# Fitting a nanobody to an ArsR/SmtB family regulator

A binder that covers nonpolar side chains must also accommodate the polar groups among them, which give up water when they are buried. That was the problem at this site on a bacterial metalloregulator of the ArsR/SmtB transcription factor family, where helices mixing hydrophobic and charged residues lay beside a tail rich in proline and aspartate.

Target sequence: MGDIYKAIADPARRMILDGLTQRENQTLFEICTRLTESRPMSRQAVSQHIAVLQDAGLVTVRKEGRSNLHNINPAPLAEIVTRWKAPKTPPTDNAPDTPSDI

Starting nanobody (VHH) sequence: QLQLVESGGGLVQPGGSLRLSCEASGSISDIFLTAWYRQAPGKQRELVAWIASFGLTGYADSVKGRFTISRDNAKNTVYLQMNSLRPEDTAIYYCAAGVLRGAEIYFHWGKGTPVTVSS

Predicted complex (target, then binder):
Amino acid sequence: MGDIYKAIADPARRMILDGLTQRENQTLFEICTRLTESRPMSRQAVSQHIAVLQDAGLVTVRKEGRSNLHNINPAPLAEIVTRWKAPKTPPTDNAPDTPSDI
Amino acid sequence: QLQLVESGGGLVQPGGSLRLSCEASGSISDIFLTAWYRQAPGKQRELVAWIASFGLTGYADSVKGRFTISRDNAKNTVYLQMNSLRPEDTAIYYCAAGVLRGAEIYFHWGKGTPVTVSS
Repeated sequence: MGDIYKAIADPARRMILDGLTQRENQTLFEICTRLTESRPMSRQAVSQHIAVLQDAGLVTVRKEGRSNLHNINPAPLAEIVTRWKAPKTPPTDNAPDTPSDI
Repeated sequence: QLQLVESGGGLVQPGGSLRLSCEASGSISDIFLTAWYRQAPGKQRELVAWIASFGLTGYADSVKGRFTISRDNAKNTVYLQMNSLRPEDTAIYYCAAGVLRGAEIYFHWGKGTPVTVSS
């Protein structure tokens, strides 16, 4: 499974995930069309972003006829929140930024 | 600097309802995930529910069907609607936000809001 933190760090990939949350069973064309309106990029670049998301387990693809349909998979995000270690003593202000230990 | 303020906690009878709020202010644009955790005295802090900026949600098994997490982007507020409350839901509830900075995720924590479910 690919690195989920690296996968979600890119704004374009977060936009792809946002679109997949709003509508199930999207083709690559539908994903590209949504992105072109707000973040122009080539079909090849979008396909590469999707591959990164698939490697991280955030996107699933299934074949239906001649179409490849993309859906979001929540499981890797659930793992992130489950593994976070909260401070044992709450800070007096918001905790300082510290990198994730997971 | 990101700030998180929880509110809506209190004393409620079993079977009752509460709605917790987590209002974010400051550097909010990079929040990708917000979660509720809870900690009862003498126990480890446990995940309750989470919501991603792109709409996905998840719940701990112990609260599925009773709790609902939601987000109001206009108010920069994440809510936890808690229905059918039980005494074992008694805890301090903490809001946490995951912020992306480059390829790293940082979590910011609120100070907590106490919830007591008692006959």

Nothing was measured in a laboratory: structures and outcomes alike were computed. Numbering is sequential along each chain and follows no antibody scheme. A script chose the substitutions, and each candidate was compared with its parent, the best design so far. Only a candidate that outranked its parent passed its substitutions on.

## F54->M

In the binder's CDR2, F54 lay against target L17, D18, I72 and L77, and its backbone formed a hydrogen bond with target T21. In predicted binding, F54->M against the parent was a tie. Methionine kept only the contacts with target L17 and D18, while binder W109 gained one with target W84. A flexible nonpolar chain could apparently stand in for the ring, but with no advantage to the change, F54 stayed.

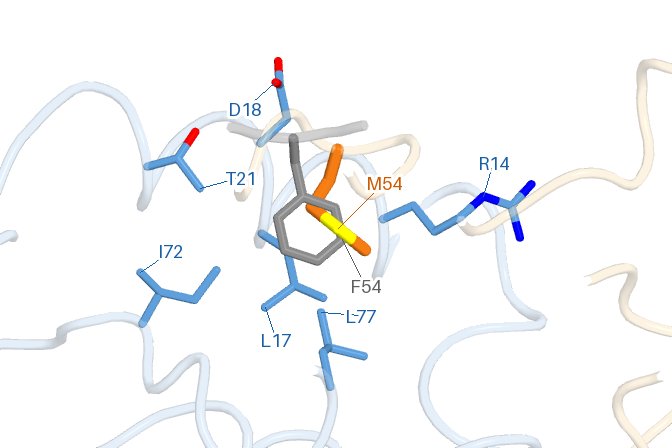
F54->M, with the old side chain in gray, the new one in orange, and target R14, L17, D18, T21, I72 and L77 in blue. The close-ups each come from a single predicted structure, whose polar contacts are dashed; the description keeps to bonds found in a majority of the models.

## W50->D and L56->E

Also in CDR2, W50 covered target P74, L77, A78 and V81, and binder L56 touched target I72 and P74. With both replaced by acids, predicted affinity decreased sharply, and the nanobody could no longer be placed reliably. Burying carboxylates against a nonpolar patch probably cost hydration with little in return, although the share of each substitution was unknown.

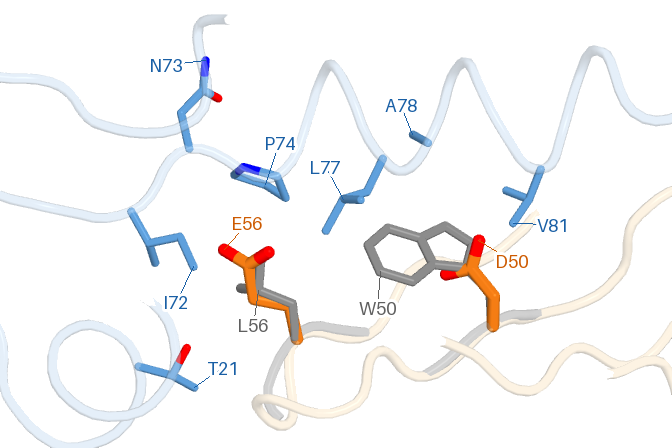
W50->D and L56->E, superimposed on the parent's pose near target I72, P74, L77, A78 and V81.

## F32->Y and F107->H

F32 in CDR1 touched target I8, and F107 in CDR3 rested against target W84. With F32->Y and F107->H, predicted binding improved, and this candidate became the parent.

The nanobody shifted, bringing its Y32 against target Y5, I8 and W84. Binder H107 kept the contact with target W84 and added a hydrogen bond, which a phenyl ring cannot supply. Binder L33 and A96 also reached that tryptophan, while binder F54 gained target R14 and lost its bond to target T21. Fuller enclosure of the tryptophan may explain the gain, but neither substitution could be credited alone.

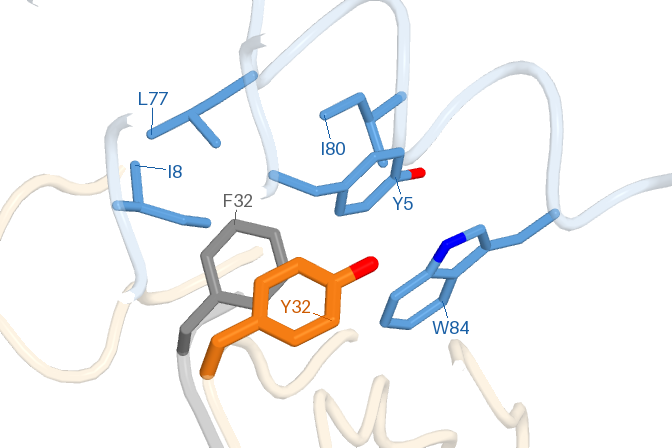
F32->Y beside target Y5, I8, L77, I80 and W84.

## G98->I

G98 in CDR3 only grazed target W84. Between G98->I and the parent, the predicted advantage went to the parent by a wide margin. No dependable bound arrangement emerged. Glycine fits tight spaces and adopts backbone angles that a branched residue resists, so isoleucine may have crowded the interface or distorted the loop.

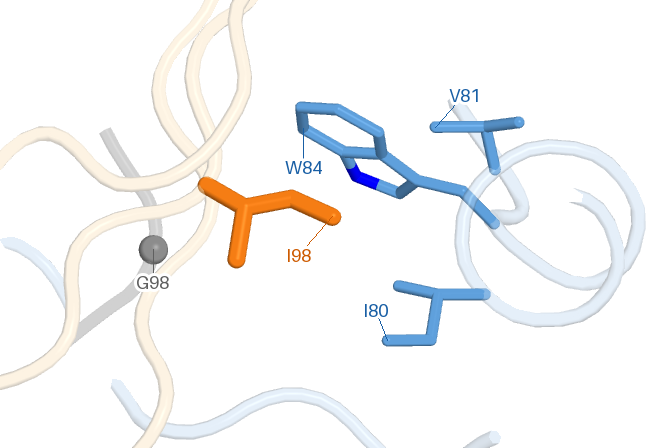
G98->I near target I80, V81 and W84.

## A97->W

The neighbouring binder residue, A97, likewise made only marginal contact with target W84. The A97->W variant's predicted affinity decreased. The nanobody moved, yet the much larger side chain still scarcely reached the target tryptophan. The added bulk bought no new packing, and the contacts did not explain the loss.

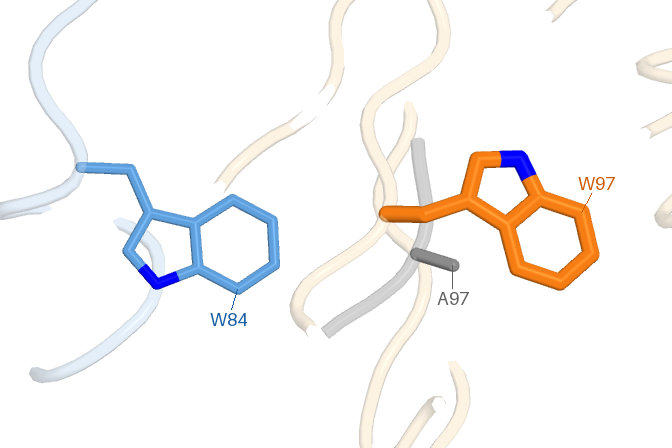
A97->W and target W84.

## F54->L and G98->M

Binder F54 now met target R14, L17, D18, I72 and L77, while binder G98 sat at the edge of target W84. Under F54->L and G98->M, predicted binding suffered badly, leaving the geometry of the complex uncertain. The earlier G98->I result made the loss of glycine a plausible cause, but the leucine could also have contributed.

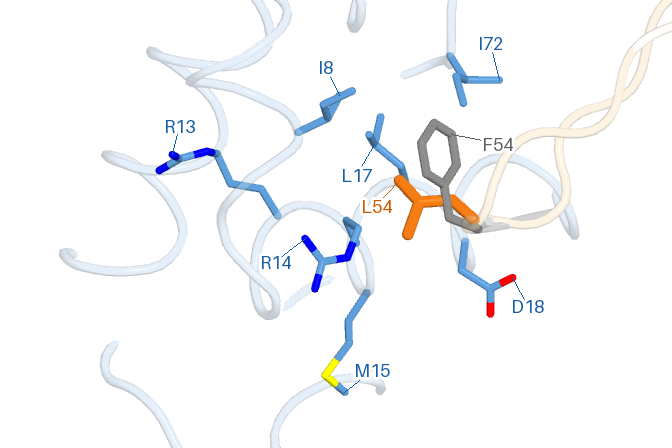
F54->L, overlaid on the parent's pose among target I8, R14, L17, D18 and I72.

## A97->M

Methionine next replaced binder A97, on the fringe of target W84. Candidate and parent finished about level in predicted binding, so alanine was retained. Methionine remained on that fringe, while a shift of the nanobody restored the hydrogen bond from its F54 backbone to target T21. The position seemed to accommodate a flexible chain more easily than tryptophan's rigid rings, without profiting from either.

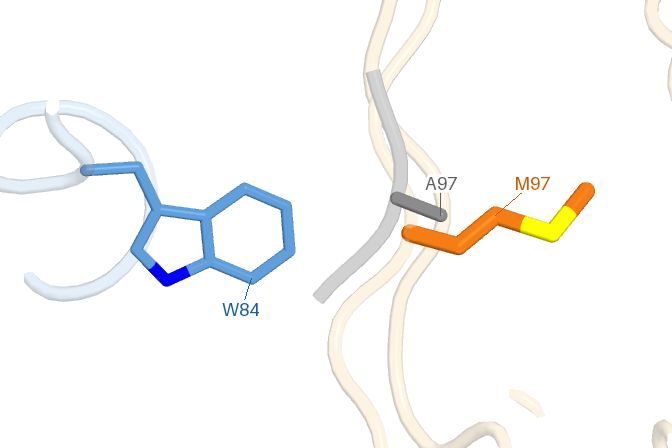
A97->M and target W84.

## L33->W

L33 in CDR1 nestled among target L77, V81 and W84. The L33->W variant's computed affinity fell steeply, and no trustworthy placement was found. Tryptophan is also hydrophobic, so the likelier difficulty was fitting its broad rings into a space that leucine already filled.

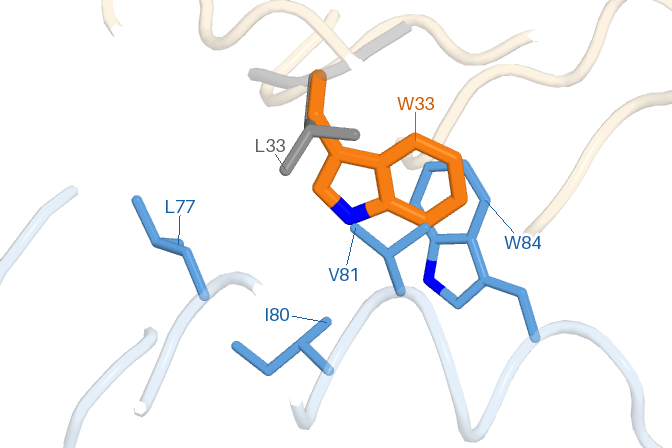
L33->W, superimposed on the parent's pose beside target L77, I80, V81 and W84.

## Y32->N and L100->N

Binder Y32 contacted target Y5, I8 and W84, and L100 in CDR3 contacted target Y5 and A9. When both became asparagine, predicted binding suffered severely, and the interface could not be modelled with confidence. Short polar amides were probably poor cover for this largely nonpolar surface, though the two effects could not be separated.

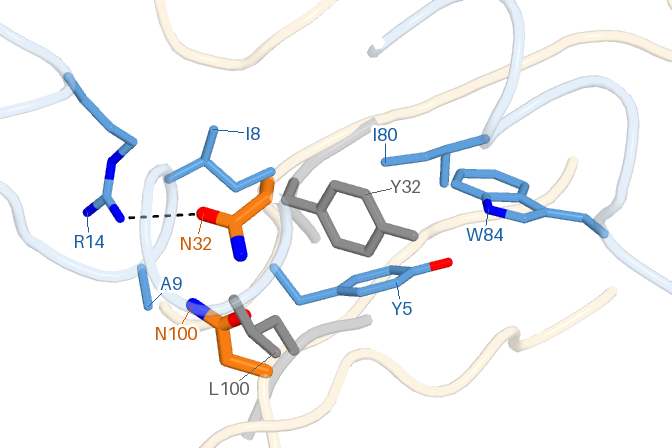
Y32->N and L100->N near target Y5, I8, A9 and W84.

## L56->G and H107->F

Binder L56 lay against target T21, I72 and P74, and binder H107 both touched and hydrogen-bonded to target W84. Set against L56->G with H107->F, the parent held a large predicted advantage. The candidate had no well-defined position on the target. Glycine removed a packing side chain and phenylalanine removed a hydrogen-bonding group, and either loss, or both, could have been responsible.

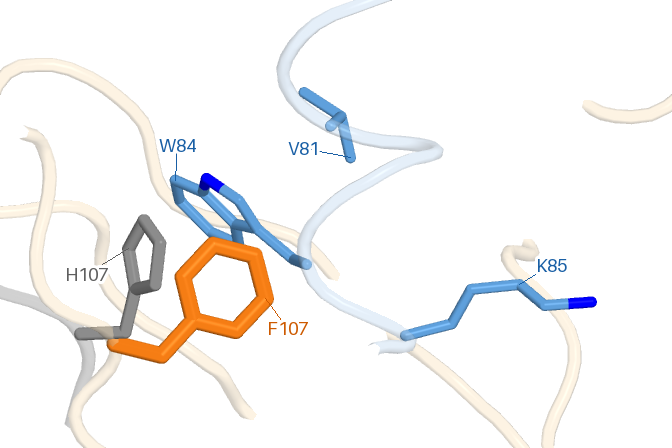
H107->F, overlaid on the parent's pose with target V81, W84 and K85.

## L33->I

Binder L33, in contact with target L77, V81 and W84, was exchanged for its isomer. The L33->I variant's predicted affinity was essentially maintained, and the parent stood. Isoleucine reached the same target residues, and binder W109 gained a hydrogen bond to the backbone of target K85. Size and aliphatic character appeared to matter more here than the point of branching.

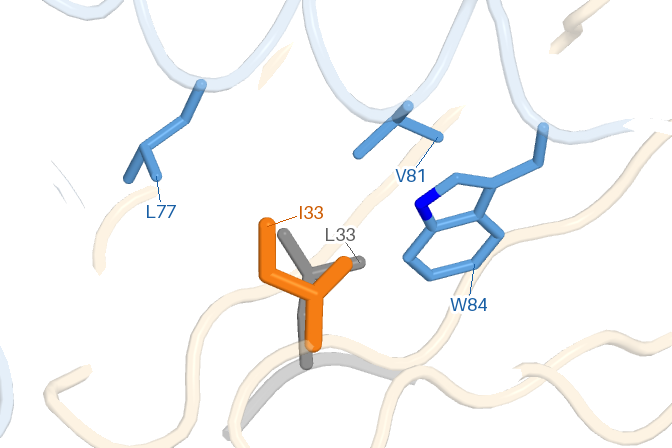
L33->I among target L77, V81 and W84.

## L100->I and H107->F

Binder L100 touched target Y5 and A9, while binder H107 held target W84 through packing and a hydrogen bond. With L100->I and H107->F, modelled binding suffered greatly.

In a shifted pose, binder I100 met target Y5 and I8, and binder F107 touched target W84 without the hydrogen bond. Binder Y32 lost target Y5, and binder A96 lost target W84. Both candidates that restored phenylalanine had thus fared badly, which suggested a role for the histidine, although each carried another substitution.

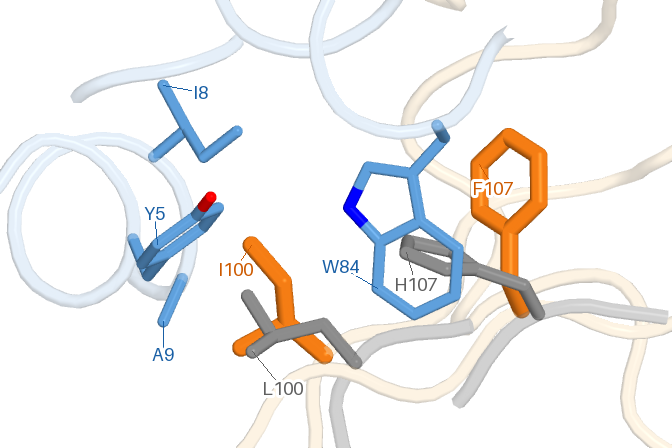
L100->I and H107->F with target Y5, I8, A9 and W84.

## W50->M and L56->Y

Binder W50 spanned target P74, L77, A78 and V81, and binder L56 adjoined target T21, I72 and P74. Comparing W50->M and L56->Y with the parent gave the predicted advantage to the parent.

Methionine no longer reached target P74, whereas tyrosine kept leucine's partners. Binder F54 lost target R14, although binder Y37 gained packing against target V81 and binder W109 bonded to the backbone of target K85. A narrow chain may have covered the helix less well than tryptophan did, but a cost from the tyrosine could not be excluded.

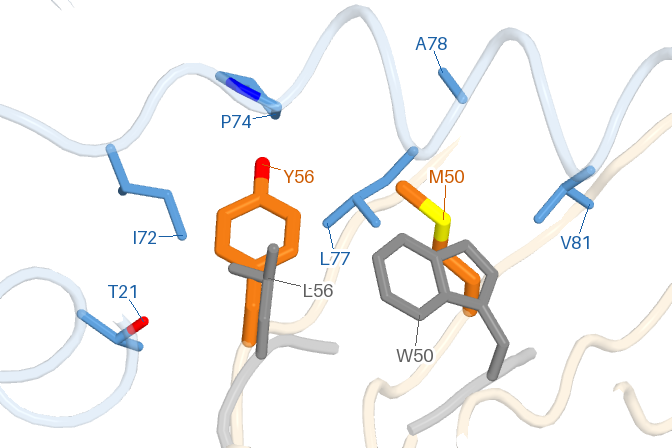
W50->M and L56->Y beside target T21, I72, P74, L77, A78 and V81.

## A52->R and A96->Y

A52 in CDR2 just brushed target L77, and A96 in CDR3 sat against target W84. With A52->R and A96->Y, predicted affinity dropped far below the parent's, and no credible complex emerged. Both alanines may have occupied spaces too small for their replacements, and arginine would also have brought a charge toward a nonpolar residue.

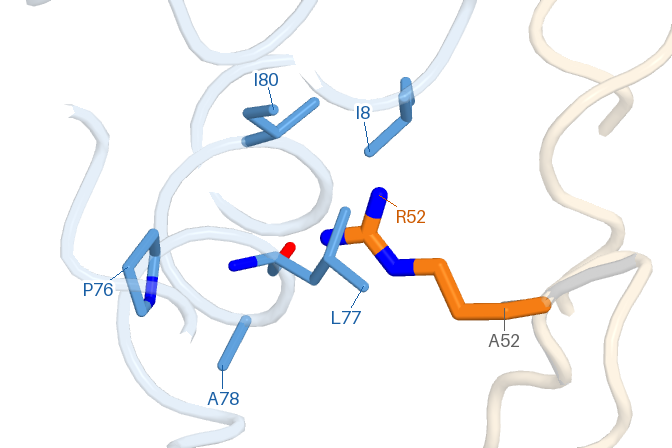
A52->R, superimposed on the parent's pose near target I8, P76, L77, A78 and I80.

## I105->K

I105 in CDR3 leaned on target Y5. In the case of I105->K, predicted binding improved, and lysine passed into the new parent.

Lysine kept target Y5 and reached D101 and I102 in the target's tail. It hydrogen-bonded to the backbone of target D101, and its own backbone paired with that of target S100. Nearby, binder R101 formed a salt bridge with target D97 and binder Y106 met target T98 and P99, while binder L100 lost target A9. Lysine probably suited this boundary because its hydrocarbon stem could lie against a ring while its positive tip complemented the acidic tail.

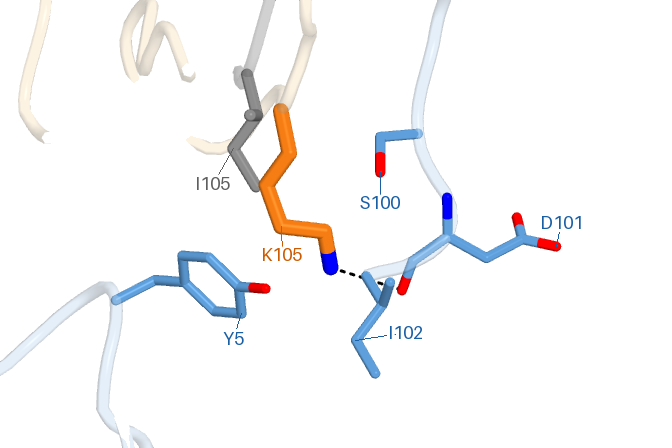
I105->K with target Y5, S100, D101 and I102.

## L100->Y

In the new parent, binder L100 rested on target Y5. Between L100->Y and the parent, predicted binding strongly favored the parent. The candidate's placement was too uncertain for contacts to be read. A longer, rigid ring bearing a hydroxyl may not have fitted where leucine met the helix.

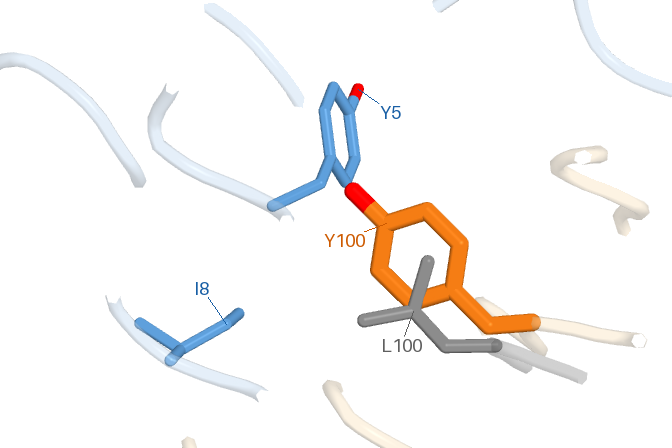
L100->Y, overlaid on the parent's pose beside target Y5 and I8.

## L33->Y and A97->M

Binder L33 sat among target L77, V81 and W84, the last of which binder A97 hardly reached. The predicted affinity of the variant carrying L33->Y and A97->M decreased greatly, with no reliable binding geometry. Because A97->M had been neutral in an earlier parent, tyrosine was the likelier cause. That inference fitted a position that had accepted isoleucine but not tryptophan.

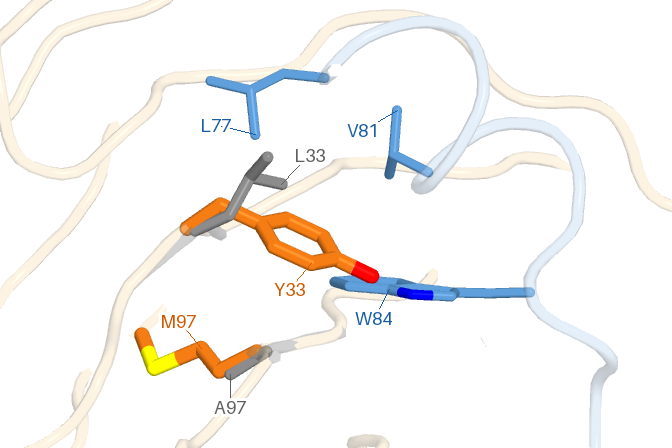
L33->Y and A97->M, superimposed on the parent's pose near target L77, V81 and W84.

## Y32->L

Binder Y32 at this stage touched target Y5 and I8. With Y32->L, predicted binding improved, and the candidate became the parent.

Leucine kept those partners and added target A9. Around it, binder L33 reached target I8, binder L100 reached target K6, and binder K105 formed a salt bridge with target D3. In exchange, binder L33 left target V81, and binder H107 lost a backbone hydrogen bond with target T98. A compact nonpolar side chain may have let the loops settle more closely on the target's N-terminal helix, with no need for an aromatic ring.

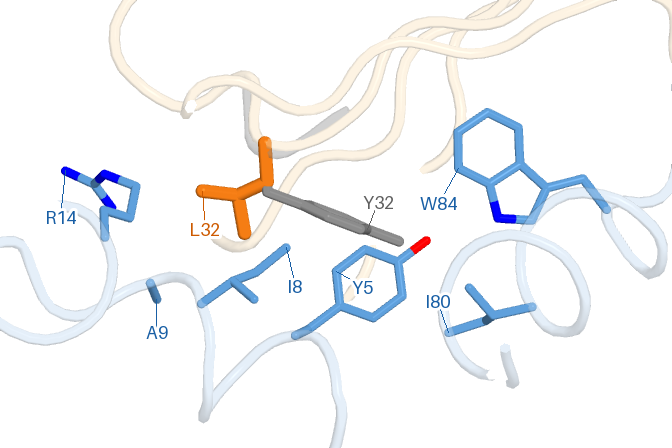
Y32->L with target Y5, I8, A9, R14, I80 and W84.

## F54->H

Binder F54 was surrounded by target I8, R14, L17, D18 and L77. With F54->H, predicted binding suffered heavily, and the nanobody had no convincing position on the target. Since methionine had been tolerated in the starting design, hydrophobicity seemed more important here than ring shape, despite the charged residues nearby.

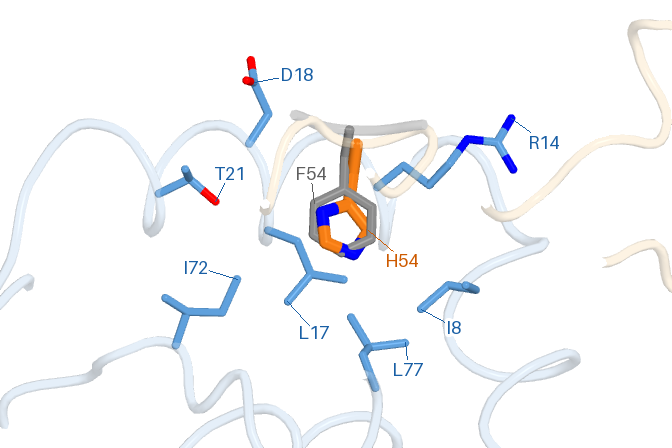
F54->H, overlaid on the parent's pose among target I8, R14, L17, D18 and L77.

## F32->L, I105->K and F107->H together

The best design was the candidate produced by Y32->L. It differed from the start by F32->L (by way of tyrosine), I105->K and F107->H. Its predicted binding was far better than the starting design's, and its interface was modelled with confidence.

Final sequence: QLQLVESGGGLVQPGGSLRLSCEASGSISDILLTAWYRQAPGKQRELVAWIASFGLTGYADSVKGRFTISRDNAKNTVYLQMNSLRPEDTAIYYCAAGVLRGAEKYHHWGKGTPVTVSS

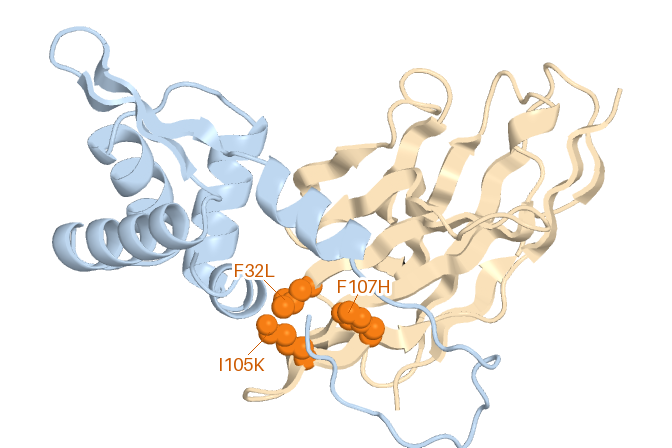
The whole final complex, with the target in pale blue, the binder in pale orange, and the side chains that differ from the start as orange spheres.

## What the predictions favored

Against the target's helices, the predictions favored nonpolar side chains of well-matched size. Leucines at binder positions 32 and 100 covered the region around target Y5, and leucine or isoleucine at binder 33 fitted beside target L77 and W84. In CDR2, W50 and L56 covered the surface from target I72 to V81, while binder 54 accepted phenylalanine or methionine against target L17.

Polar groups were favored where they found partners. Binder K105 linked target D3 and Y5 with the tail. Binder H107 hydrogen-bonded to target Y5, W84 and the backbone of target I102, although its contribution was never isolated.

The predictions argued against large rings at binder 33, 97 and 100, histidine at binder 54, and bulky replacements for binder G98. On the weaker evidence of paired substitutions, they also disfavored acids at binder 50 and 56, asparagines at 32 and 100, large residues at 52 and 96, and a return to phenylalanine at 107.